Reading a nanobody interface on a bacterial Ig-like domain

The surface this nanobody covers is made mostly of β-strands, with loops at its margins, and mixes small polar side chains with hydrophobic and charged ones. It belongs to an Ig-like domain-containing protein from Enterobacterales.

Target sequence: MSADKTSAIADSTDAVTVSLNYTKGGSPVEGATVEWSTTGGNLSVASSKTGKAGGATVKLTADIAGQYVVKATVDGLIQSTDEITFTAKPSESGE

Starting nanobody: EVQLVESGGGLVQPGGSLRLSCAASGFIFDFYVMSWVRQAPGKGLEWVATISFLGGYTDYVDSVQGRFTISRDNAKKSLYLQMNSLRAEDTAVYYCARIWDYYYARRGLFDKRGQGTLVTVSS

Every verdict on binding here, like every structure, comes from computation rather than measurement. Residues are numbered sequentially along each chain, not by an antibody scheme. Each step mutates the binding loops (CDRs) of the working design, the best nanobody so far, and is judged against it.

Problem: What happens when F31Y adds a hydroxyl to an aromatic ring in CDR1?

Solution: The mutation is predicted to impair binding and is dropped. F31 lies against target S37, T38, T39, V69 and K71, whereas the tyrosine variant cannot be placed reliably. The hydroxyl may crowd this site or be costly to bury.

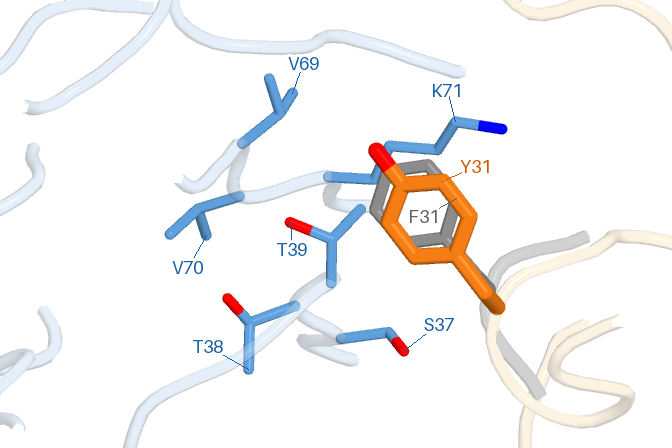
F31Y, with the old side chain in gray, the new one in orange, and target residues including S37, T39, V69 and K71 in blue. In every panel, a dashed line is a polar contact in that particular model; the description keeps to bonds found in a majority of the models.

Problem: How does G55M+D101W fare, with larger side chains in CDR2 and CDR3?

Solution: The modelled interaction gets much weaker. Binder G55 only grazes target E35, as binder D101 does target I78, and the variant has no dependable pose. These sparse contacts do not explain the loss or show which mutation causes it.

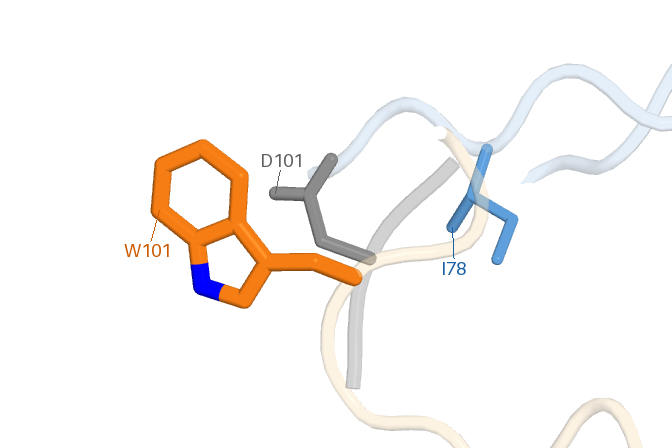
D101W near target I78, with the variant laid onto the earlier design's pose.

Problem: What follows from L54R+I99A, which adds a positive charge to CDR2 and trims a side chain in CDR3?

Solution: A large predicted loss follows. Binder L54 touches target E35 and A46 and hydrogen-bonds to E35 through its backbone, while binder I99 hardly reaches target I78. Arginine could in principle pair with glutamate, but the variant's placement is too uncertain to support that, and either mutation could be responsible.

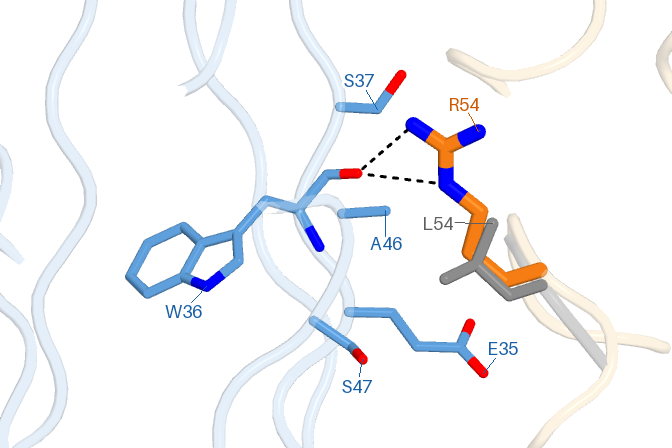
L54R beside target E35, W36, S37, A46 and S47.

Problem: G55K+Y102F puts lysine in CDR2 and removes a hydroxyl from CDR3. Which way does the prediction move?

Solution: The pair is predicted to be very damaging. Before the change, binder Y102 rests on target G76, L77 and I78, and binder G55 skims target E35; afterwards, no contacts can be trusted. The loop may need glycine's backbone freedom, though this step cannot separate the mutations.

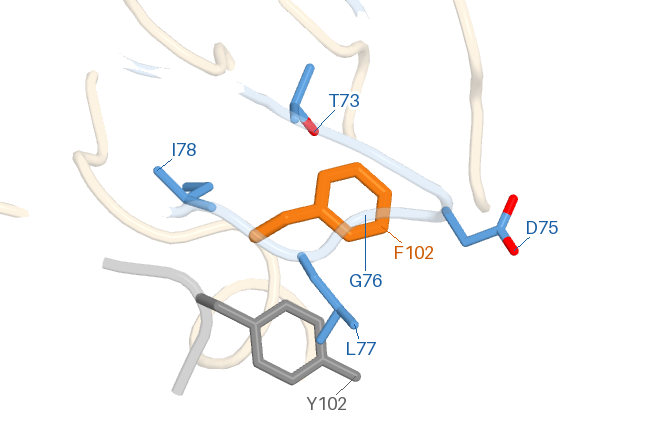
Y102F overlaid on the earlier pose, near target G76, L77 and I78.

Problem: What does L54G do, removing a CDR2 side chain altogether?

Solution: It is predicted to impair binding severely, and no clear bound arrangement emerges. Glycine could still offer a backbone hydrogen bond to target E35, but cannot cover E35 and A46 as leucine does. Lost packing and a looser loop are both plausible causes.

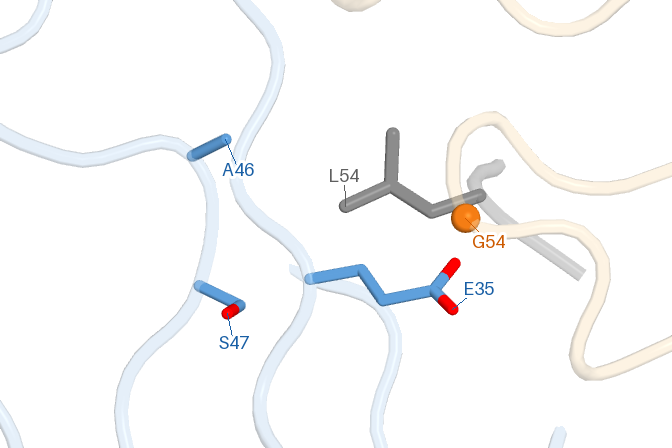
L54G with target E35, A46 and S47.

Problem: How does the nanobody respond to S52A, which takes a hydroxyl out of CDR2?

Solution: The predicted loss is large. Binder S52 hydrogen-bonds to target E35 and sits against target T73. Alanine's side chain cannot donate that bond, a likely reason why the variant finds no convincing position.

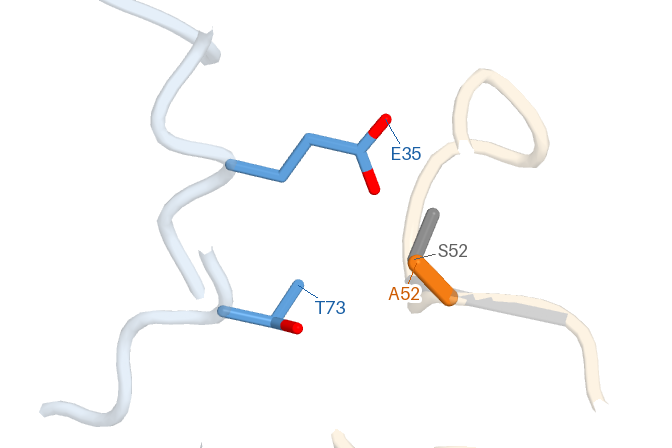
S52A on the earlier pose, beside target E35 and T73.

Problem: What is the effect of Y32K, trading a CDR1 ring for a flexible, charged chain?

Solution: Predicted binding falls sharply. Binder Y32 has only marginal contact with target K71, and the variant's pose is unresolved, so contacts say little. Repulsion between the lysines or lost support for the loop might contribute.

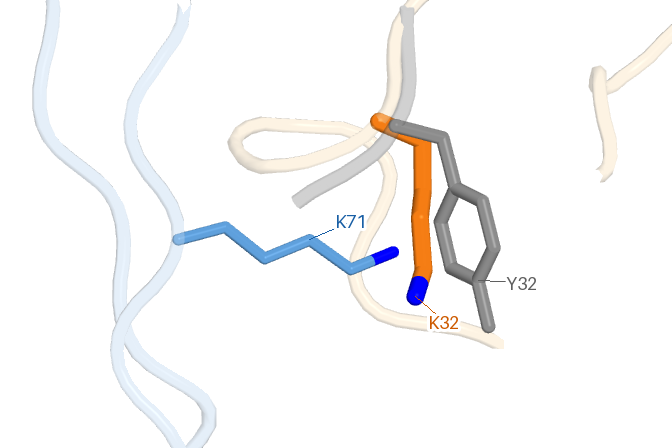
Y32K superimposed on the earlier pose, near target K71.

Problem: F53Q+G56K brings an amide and a positive charge into CDR2. What is the result?

Solution: The modelled interaction becomes far weaker, with no reliable fit. Binder F53 spans target E35, W36, S37, K71, A72 and T73, and the backbones of binder F53 and G56 hydrogen-bond to E35. Glutamine probably replaces that broad ring poorly, although the lysine may also interfere.

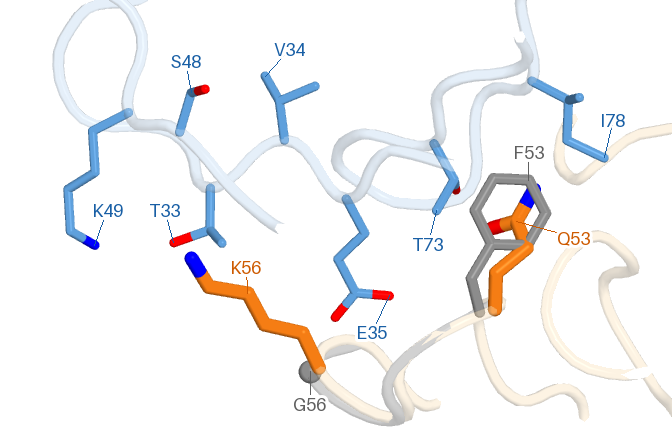
F53Q+G56K laid onto the earlier pose, among target residues including T33, E35, K49 and T73.

Problem: What if S52I places a branched hydrophobic side chain in CDR2?

Solution: This is predicted to be strongly damaging, and the binding geometry becomes uncertain. Isoleucine offers more surface to target T73 but, like alanine, lacks serine's hydroxyl for target E35. Losses with both a smaller and a larger side chain suggest that this hydrogen bond matters.

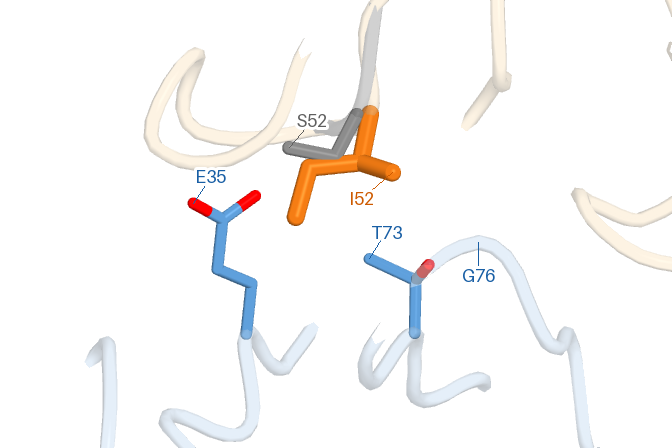
S52I on the earlier pose, with target E35, T73 and G76.

Problem: How does S52Q+Y57S compare, lengthening one CDR2 side chain and shortening another?

Solution: It brings a heavy predicted loss, so the starting nanobody is still the working design. There, S52 bonds to target E35 and Y57 leans on target D75 and G76; the variant gives no trustworthy contacts. Glutamine may be too long to stand in for serine, or the missing ring may be to blame.

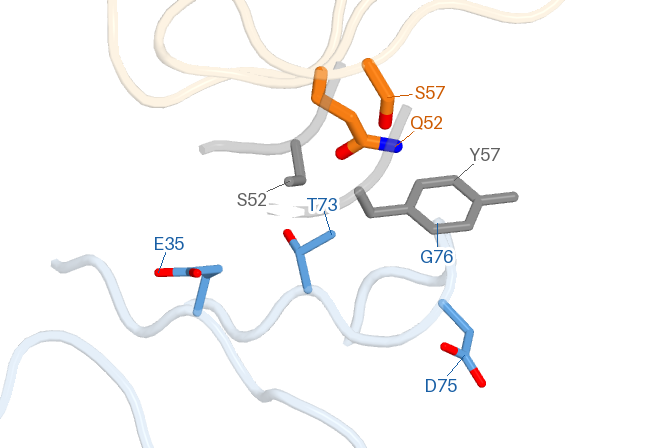
S52Q+Y57S near target E35, T73, D75 and G76.

Problem: What comes of L54Y, an aromatic side chain in place of an aliphatic one in CDR2?

Solution: The mutation is predicted to improve binding and enters the working design. Y54 keeps the backbone hydrogen bond to target E35 and the contacts with E35 and A46. It also lies against target W36 and hydrogen-bonds to its backbone. A ring with a polar tip seems to suit this spot, where the target offers both packing surface and an available backbone group.

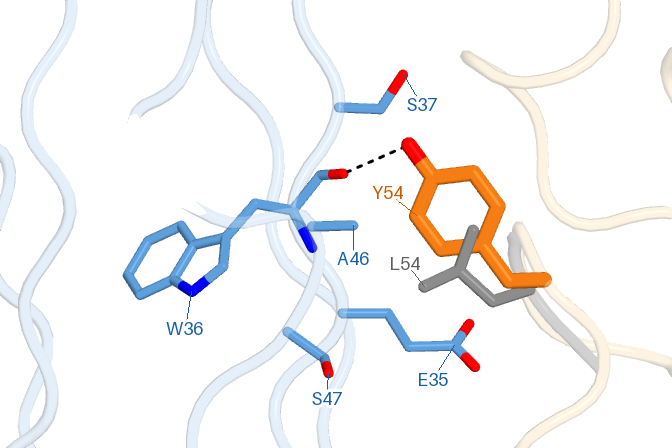
L54Y alongside target E35, W36, S37, A46 and S47.

Problem: With Y54 in place, what does G56S do by adding a small polar side chain to CDR2?

Solution: The modelled interaction gets stronger, and G56S is carried forward. Glycine bonds to target E35 only through its backbone. Serine retains that bond, adds one from its hydroxyl and nestles against E35, while the backbone of binder G55 now bonds to E35 too. A carboxylate can accept hydrogen bonds from several directions, which probably explains the gain.

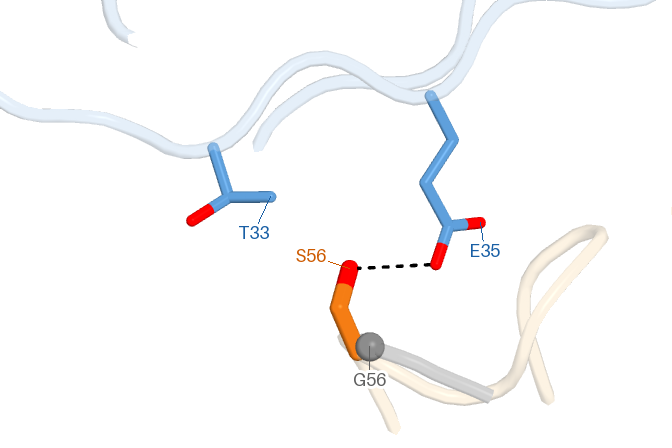
G56S next to target T33 and E35.

Problem: W100A+Y104D replaces two aromatic residues in CDR3 with alanine and aspartate. How does the design fare?

Solution: The pair is predicted to be advantageous, and both mutations join the working design. Binder position 100 only brushes target I78 before and after, and position 104 has no lasting target contact in either form. The differences appear elsewhere: binder D101 gains a salt bridge to target K71, binder F31 gains a backbone hydrogen bond to the same lysine, and binder Y102 loses its contact with target G76. CDR3 may be settling differently, but neither mutation can be credited alone.

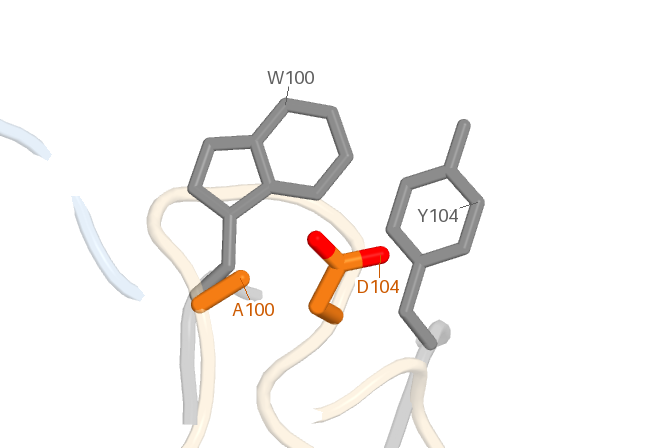
W100A+Y104D, with no target residue close enough to be drawn.

Problem: What happens when Y102G removes another CDR3 ring?

Solution: The change is predicted to be tolerated, with no clear gain, and is not kept. By now Y102 makes only glancing contact with target I78, as does the glycine, so there seems little to lose. Binder I99 gains contact with I78 without shifting the outcome.

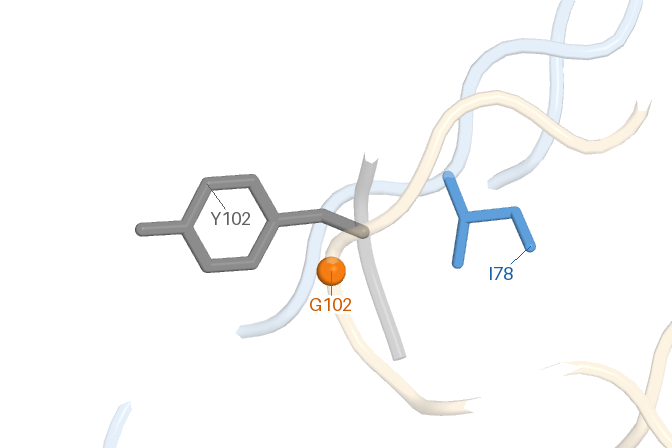
Y102G near target I78.

Problem: How does F31S fare, swapping a CDR1 ring for a short polar side chain?

Solution: The modelled interaction gets much weaker, so F31 stays. Serine preserves the backbone hydrogen bond to target K71 but gives up the ring's packing across S37, T38, T39, V69 and K71. Neighbouring binder D30 also loses a hydrogen bond to target S37. Together with F31Y, this suggests a site closely matched to phenylalanine.

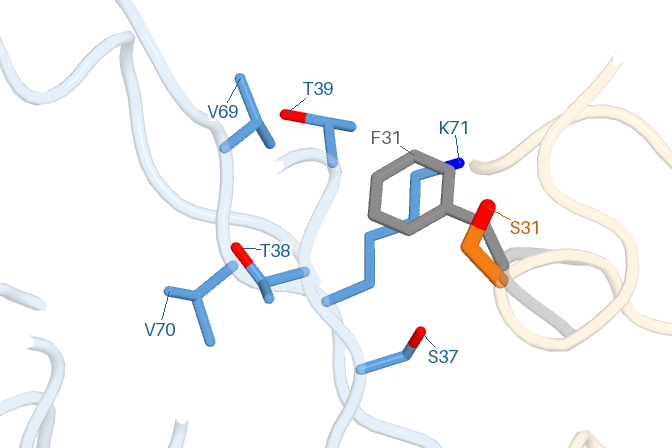
F31S facing target S37, T38, T39, V69, V70 and K71.

Problem: What does Y102V do, putting a compact branched side chain in CDR3?

Solution: Predicted binding is about the same, and the working design keeps its tyrosine. Valine, like tyrosine and glycine, scarcely meets target I78, which fits a peripheral role for this position in the current loop.

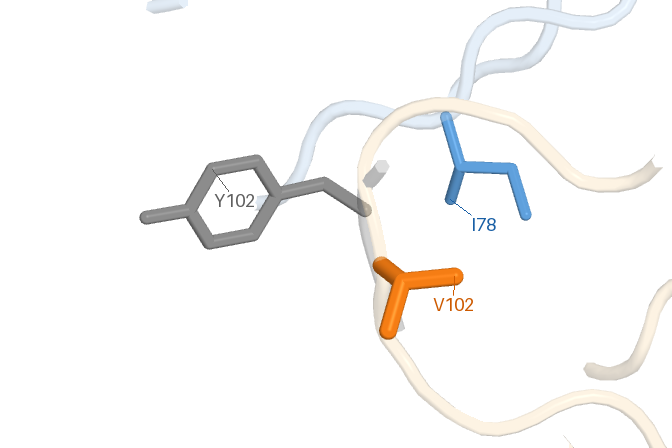
Y102V beside target I78.

The best design overall is L54Y+G56S+W100A+Y104D, which is predicted to bind far better than the starting nanobody.

Final sequence: EVQLVESGGGLVQPGGSLRLSCAASGFIFDFYVMSWVRQAPGKGLEWVATISFYGSYTDYVDSVQGRFTISRDNAKKSLYLQMNSLRAEDTAVYYCARIADYYDARRGLFDKRGQGTLVTVSS

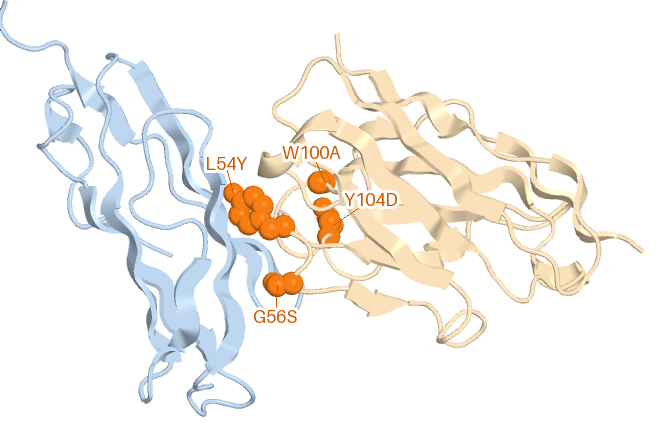
The whole final complex, with the target in pale blue, the binder in pale orange and the side chains that differ from the start as orange spheres.

Against this target, the predictions favor a CDR2 that surrounds target E35 with hydrogen bonds, from the backbone of binder residues 53 to 56 and the small hydroxyl side chains of S52 and S56. They also favor aromatic rings across the strands: phenylalanine at binder positions 31 and 53, and tyrosine at 54 to reach target W36. An acidic residue at binder position 101 pairs with target K71, a contact seen once A100 and D104 are present together. Around this core, binder I28 meets target T39, binder V33 and A105 cover target I78, and binder Y57 and R106 rest on the target loop at G76.

In this setting, binder position 102 accepts glycine or valine. The predictions disfavor tyrosine or serine at 31, lysine at 32, nonpolar replacements at 52 and glycine at 54. Long side chains at 55 and 56 and glutamine at 53 also call for caution, although their predicted losses come only from paired mutations.